# Side-chain swaps in a minibinder against a Cellulomonadaceae DUF2188 protein

The starting design was a helical, 93-residue minibinder that lay with its fourth helix against a DUF2188 domain-containing protein from Cellulomonadaceae. All structures and outcomes described here were computed, and none came from binding measurements.

Target sequence: MEVLGREEATMVQVHTIHDGGQWRNRVDGLQQGTAYDDRSCAVAAGRLIVSELGGTFYGHDVDGHVVESWASSARPRRETVTARYTA

Starting binder sequence: SKELEELFEERAKEFEELIETSPNLSEEVREELKSDLSILENILKSGKATVKIVKKIYAIIDKSISKYRKEISHEIEDALYFLIYILLHIAKQ

Backbone model:
């Protein structure tokens, strides 16, 4: 049964951005307060958000250009690993 | 969505365990973090998770975190922000 009047789930957009010598994730326009010294740590955190919620990740360089992107569907399926066990 | 509410509940329990077991938190900061969690849980339970409300709550909690950021690990910060992102995603549905 479809959910009556329910909108399709909106994909999250995450941007890893350079800010004042540190790196932050911006999630659907919300500026994250957590700042990382290492870009790779910020990227890992941002991609995790996308993998959990479904959406698109954009990694920026120090000049603000998008230099990587990645998309994922939402990850709900630890139980489905168990189901595959019986096949 | 039920899947997102379940994700929120799972991550909220993990957050509560994280702040209860962290040896580096003062009682004051621990109480502040528990208060932040309670605000988010109440918004979820109330059914009032609109985009506008979640953004206002984000600003309040972000300011609270900034007061104690040096005492709070990145793991704690990220976990708390993630709960807000789940609520925002719920609100957009």

On binder helix 4, H74, E77, D78 and Y81 met the target loop spanning Q32 to Y36. Binder F82 and Y85 covered a largely nonpolar target surface including V27, I49 and L53, while binder L88, H89 and K92 reached the target loops around L30, T10 and D28. Helices 1 and 3 supplied flanking contacts. Each candidate was made from, and compared with, the baseline, meaning the best design up to that point.

## Y81D

Y81D was predicted to be deleterious. The helix 4 tyrosine had rested against target Q32 and G33 and hydrogen-bonded to the G33 backbone. The candidate could not be placed reliably, so a loss of the ring's broad contact with the loop was only a possible explanation in this setting.

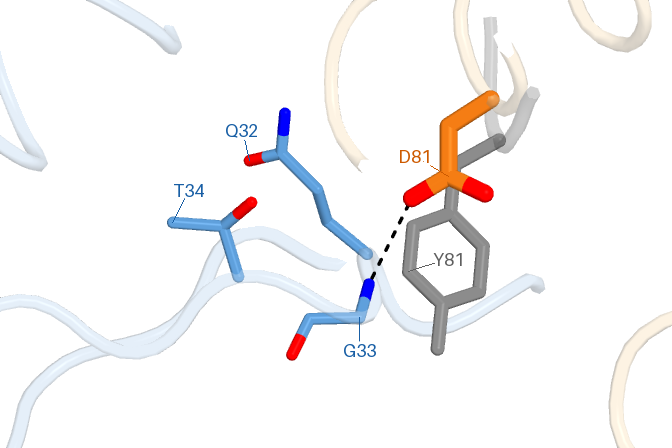
Binder Y81D beside target Q32, G33 and T34, with the old side chain gray, the new one orange and target residues blue. Dashes in these pictures mark polar contacts in a single prediction; a bond that most other predictions lack is treated as absent in the text.

## E77R+K92N

E77R+K92N was predicted to be neutral, and the baseline was kept. Binder E77 had hydrogen-bonded to target T34, and binder K92 had formed a salt bridge with target D28. Their replacements only grazed the target. Binder Y81 gained packing against target T34, while binder R69 left target G33. Neither polar link appeared indispensable here.

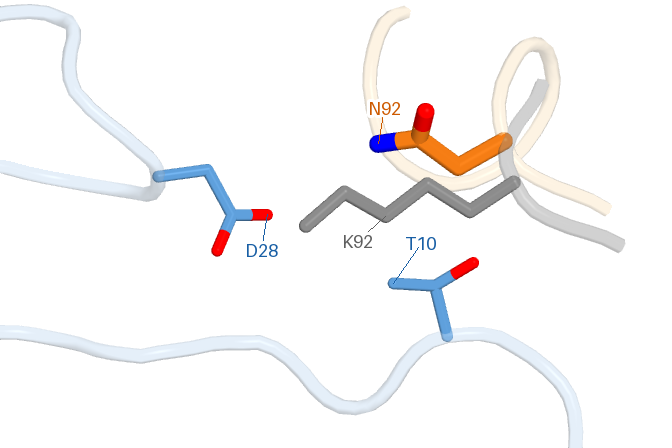
Binder K92N near target T10 and D28.

## Y81Q

Y81Q gave a poorer predicted binder. No dependable arrangement emerged to show whether glutamine could take over the tyrosine's contacts with target Q32 and G33. Because glutamine is uncharged, the result suggested that charge alone had not explained the earlier setback with aspartate.

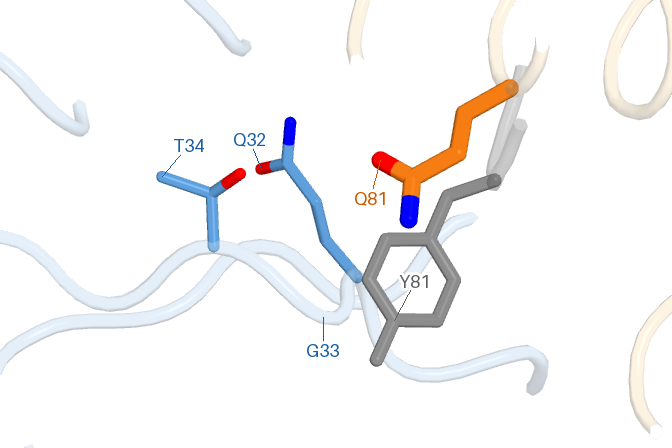
Binder Y81Q alongside target Q32, G33 and T34.

## D78T

With D78T, the modelled interface deteriorated. The helix 4 aspartate had hydrogen-bonded to target Q32, T34 and Y36. Threonine may have disrupted those bonds while offering little in exchange, although its own contacts remained uncertain.

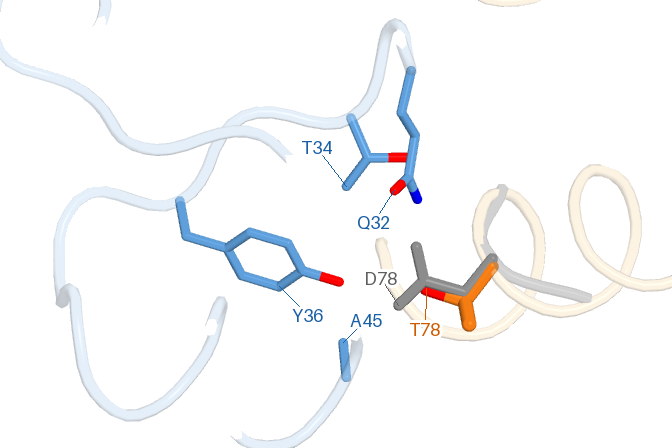
Binder D78T laid onto the baseline pose, with target Q32, T34, Y36 and A45.

## S1V+R69H+Y85D+Q93H

The combination S1V+R69H+Y85D+Q93H was predicted to be deleterious. Binder Y85 had lain against target V27 and I49, and binder R69 against target G33, whereas the two terminal residues had contributed little contact. A carboxylate facing nonpolar side chains was a plausible cost, but with four swaps and no trustworthy placement, the cause was not isolated.

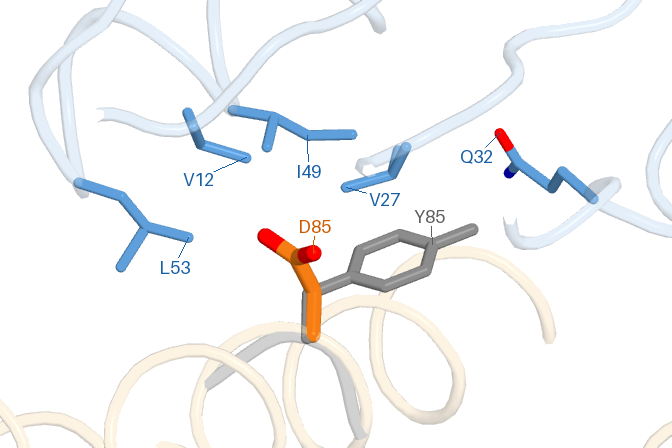
Binder Y85D overlaid on the baseline pose, among target V12, V27, Q32, I49 and L53.

## D78S

D78S made a poorer predicted binder, whose position on the target was unresolved. Like threonine, serine offers a hydroxyl on a short side chain. Both probably fell short of the aspartate's hydrogen bonding to target Q32, T34 and Y36 without adding enough packing surface to compensate.

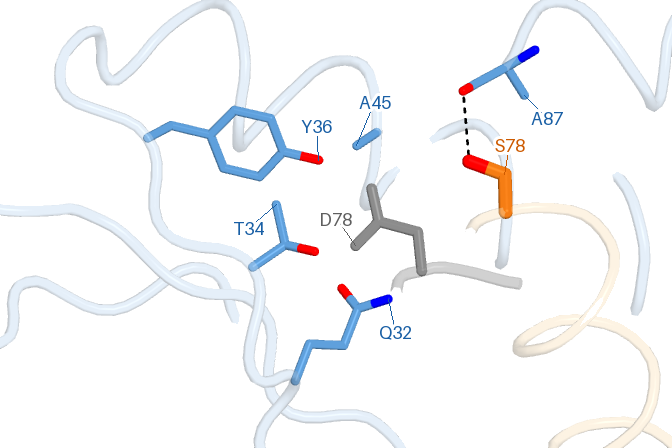
Binder D78S with target Q32, T34, Y36, A45 and A87.

## S1D

S1D left the modelled interface essentially unchanged and was not adopted. Neither serine nor aspartate at the binder's N-terminus kept a consistent contact with the target, which probably explained why the added charge mattered so little.

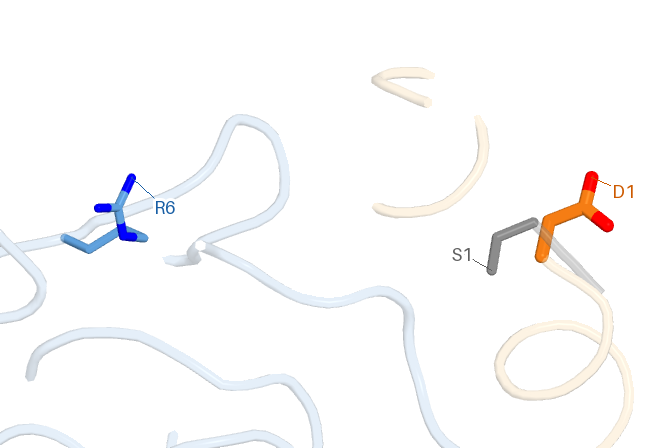
Binder S1D shown with target R6.

## R11M+Y58K

The modelled interface deteriorated with R11M+Y58K. On binder helix 1, R11 had formed a salt bridge with target E52, though close to the like-charged target R75. On helix 3, Y58 had touched target L30 and bonded to the target Q31 backbone. Methionine cannot form that bridge and lysine lacks the ring, so either swap could have contributed; the new complex was too uncertain to tell.

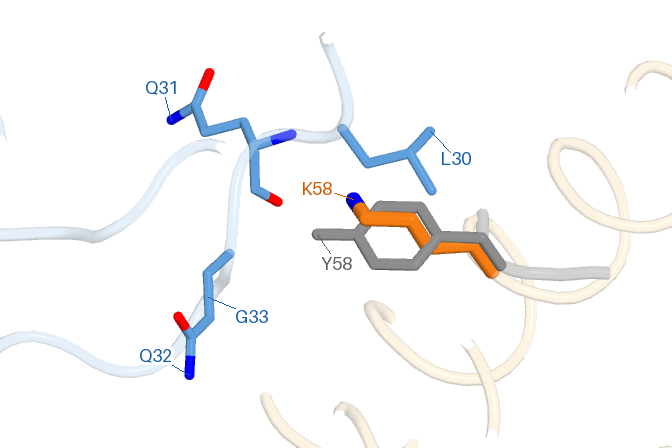
Binder Y58K superimposed on the baseline pose, beside target L30, Q31, Q32 and G33.

## R69N+Y85M

R69N+Y85M was predicted to be deleterious. The swaps shortened the helix 3 side chain that had reached target G33 and replaced the ring over target V27 and I49 with flexible methionine. Keeping position 85 hydrophobic was not enough in this pair, but no clear binding mode emerged to explain why.

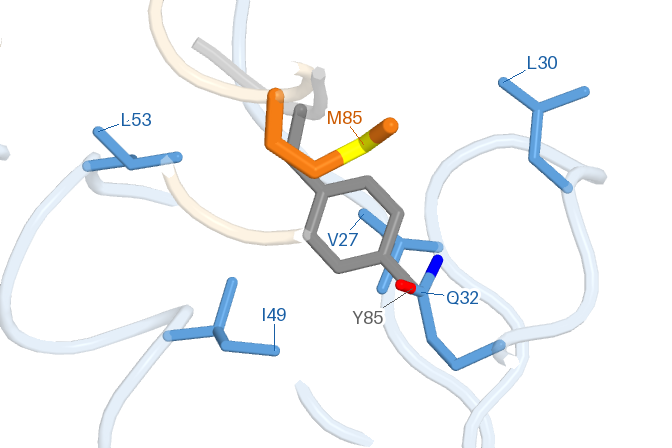
Binder Y85M among target V27, L30, Q32, I49 and L53.

## D78F

D78F greatly improved the modelled interface, and this candidate replaced the starting design as the baseline. In place of hydrogen bonds to target Q32, T34 and Y36, phenylalanine packed against A45, L48 and I49 on a target helix. Binder Y85 gained a hydrogen bond to target Q32, while binder Y81 and L88 lost packing against target G33 and L30, respectively. The ring probably buried a nonpolar patch that serine and threonine had been too small to cover.

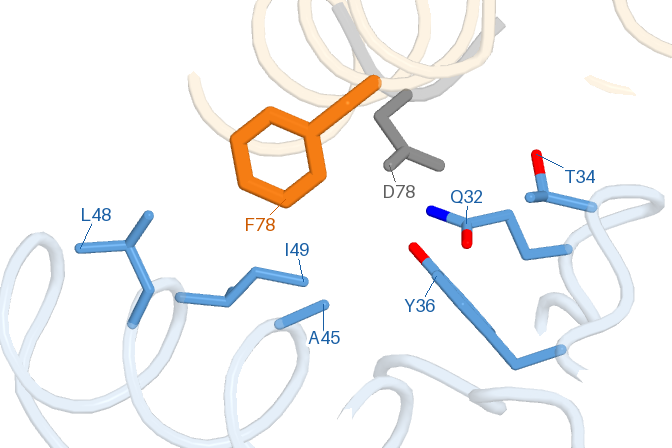
Binder D78F with target Q32, T34, Y36, A45, L48 and I49.

## E14R+Y85D+K92Y+Q93L

E14R+Y85D+K92Y+Q93L was a far poorer predicted binder and had no well-defined placement. Binder E14 and Q93 had made little or no contact. The salt bridge from binder K92 to target D28 had seemed dispensable earlier, so suspicion again fell on aspartate 85 facing target V27 and I49, though the other swaps could not be excluded.

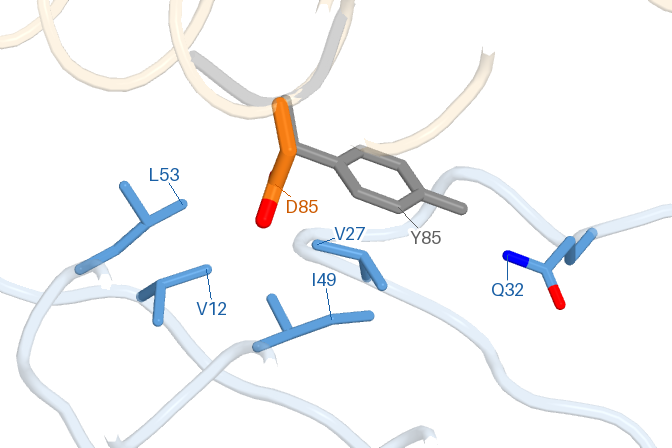
Binder Y85D laid onto the baseline pose, with target V12, V27, Q32, I49 and L53.

## Y81D on the D78F baseline

On this baseline, Y81D was again predicted to be deleterious. Aspartate hydrogen-bonded to target T34, and binder H89 gained contact with target V12. Those additions apparently did not repay the loss of the tyrosine's packing against target Q32 and its bond to the target G33 backbone.

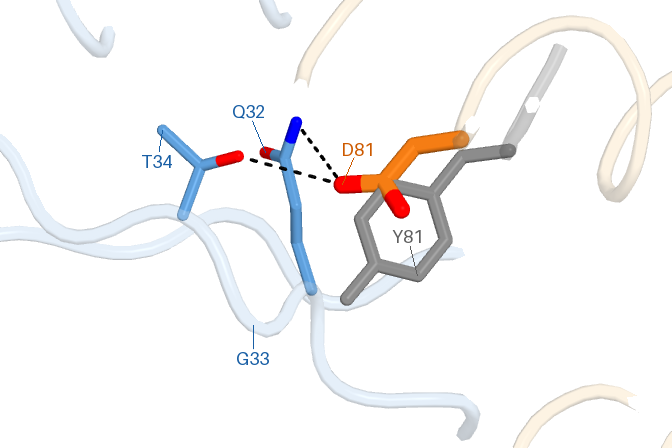
Binder Y81D next to target Q32, G33 and T34.

## Y58N+Y85I

Y58N+Y85I was predicted to be strongly beneficial, and both swaps entered the baseline. Binder N58 still touched target L30 and binder I85 still touched target V27, but the tyrosines' hydrogen bonds and position 85's packing against target I49 disappeared. Binder L88 regained target L30. Binder Y81 took over packing against target G33 from binder R69, giving up its earlier contacts. Smaller side chains may have let the helices settle better, but the contacts did not readily explain so large a gain, and neither swap was tested alone.

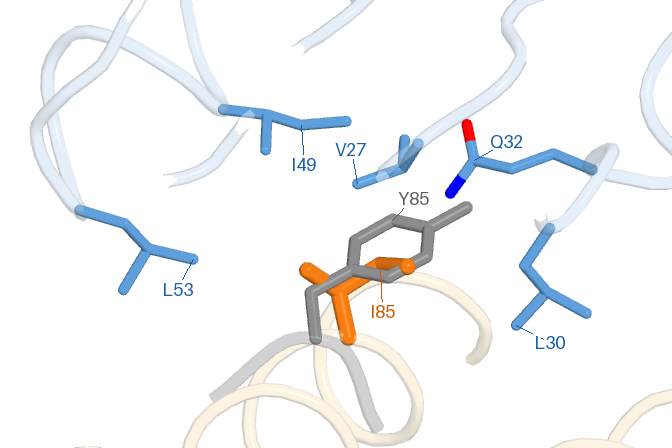
Binder Y85I amid target V27, L30, Q32, I49 and L53.

## K55N+N58D+Y81N+K92E

With K55N+N58D+Y81N+K92E, the modelled interface deteriorated sharply. Binder K55 and N58 had bordered target L30, and binder Y81 had covered target G33. K92E turned the partner of target D28 into a like charge, and the binder as a whole became more negative. Repulsion was plausible, but the candidate's position was too doubtful to confirm it.

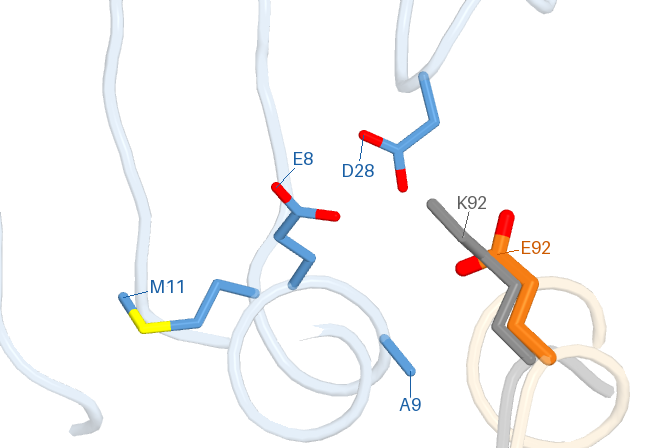
Binder K92E overlaid on the baseline pose, near target E8, A9, M11 and D28.

## L7E+F82M+H89F+Q93T

L7E+F82M+H89F+Q93T yielded a much poorer predicted binder, with a shifted pose. Binder position 7 exchanged packing against target R77 for a salt bridge with target R6. Binder M82 kept the phenylalanine's partners, and T93 made no lasting contact. Binder F89 lost the histidine's hydrogen bond to the target T10 backbone and its packing against target M11 and L53. Binder H74 and E77 also lost packing around target T34. New salt bridges, including binder E10 to target R77, seemingly could not offset this loosening along helix 4.

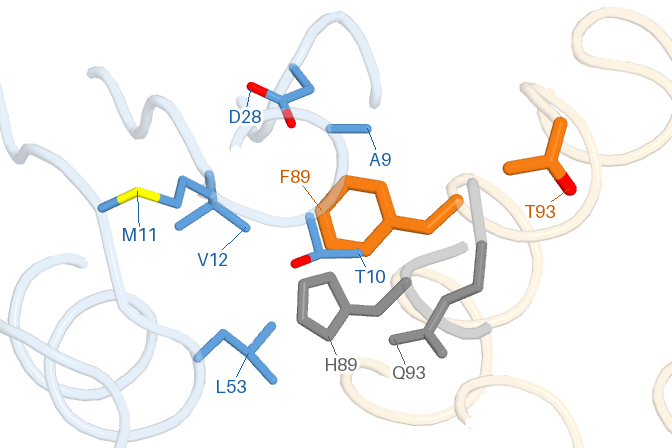
Binder H89F+Q93T with target A9, T10, M11, V12, D28 and L53.

## E16R+Y81D

E16R+Y81D was predicted to be deleterious. Position 16, on binder helix 1, stayed out of the interface. Where the tyrosine had covered target G33, D81 touched target Q32 and bonded to the backbone and side chain of target T34. Binder I85 gained target Q32 and I49, but binder E77 lost its hydrogen bond to target T34. The two carboxylates, a helical turn apart, may have competed for that threonine.

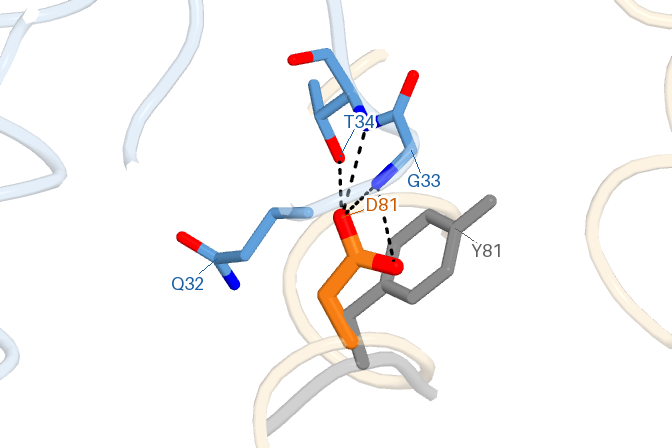
Binder Y81D facing target Q32, G33 and T34.

## K34F+D62N+E77Q+Y81D

K34F+D62N+E77Q+Y81D was a better predicted binder and became the baseline. Binder position 34, on helix 2, made no regular contact, and position 62, on helix 3, still only brushed target G33. Binder D81 packed against target Q32 and bonded to the G33 and T34 backbones and the T34 side chain. Binder Q77 kept packing against target T34, now with a backbone hydrogen bond. Binder N58, R69 and H74 also gained contacts along this loop. Neutralizing the nearby acids may have made room for the charge at 81, although no single swap could be credited.

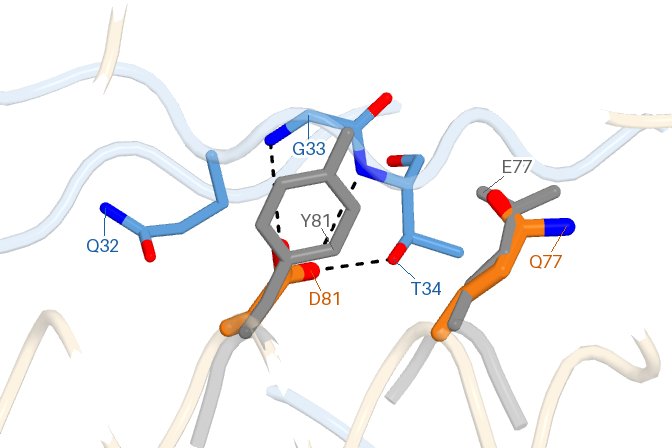
Binder E77Q+Y81D beside target Q32, G33 and T34.

## E3N+L4N+F78W+I85V

E3N+L4N+F78W+I85V was predicted to be neutral and was not carried forward. The helix 1 swaps removed only glancing contacts. Binder W78 retained target A45, L48 and I49 and added a hydrogen bond to the A45 backbone, while binder V85 kept target V27 but lost Q32 and I49. Binder H74, Q77 and D81 also shed some loop contacts, so gains and losses may have cancelled.

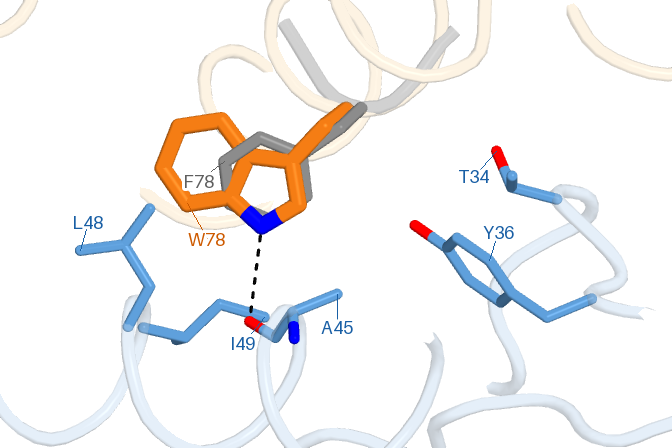
Binder F78W with target T34, Y36, A45, L48 and I49.

## The design carrying K34F+Y58N+D62N+E77Q+D78F+Y81D+Y85I

The best design overall carried these seven swaps. It was a far better predicted binder than the starting design, and its interface was modelled with confidence.

Final binder sequence: SKELEELFEERAKEFEELIETSPNLSEEVREELFSDLSILENILKSGKATVKIVKKINAIINKSISKYRKEISHEIQFALDFLIIILLHIAKQ

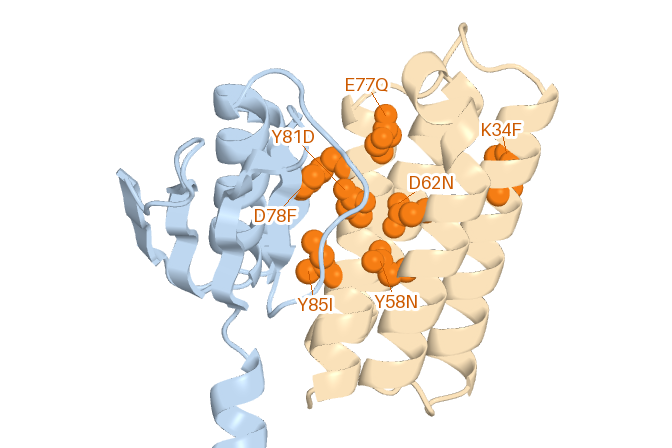
The whole final complex, with the target pale blue, the binder pale orange and side chains that differ from the start as orange spheres.

## What the predictions favored

The predictions favored a hydrophobic center on binder helix 4: an aromatic ring at 78 against target A45, L48 and I49, phenylalanine at 82 against target I49, E52 and L53, and isoleucine at 85 against target V27, introduced together with asparagine at 58. Around that center, the binder retained H74 and H89, which combined packing with hydrogen bonds to the target backbone, and R11 and K92 opposite target E52 and D28, although the K92 bridge appeared dispensable.

At the target loop from Q32 to T34, the preference depended on context. Tyrosine was favored at binder position 81 until aspartate arrived with K34F+D62N+E77Q, suggesting that an acid suited this loop when its neighbors were uncharged. The predictions disfavored small hydroxyl side chains at binder position 78. On the weaker evidence of combined swaps, they also argued against acids at 85 or 92, carboxylates crowded around 81, and giving up the hydrogen-bonding histidine at 89.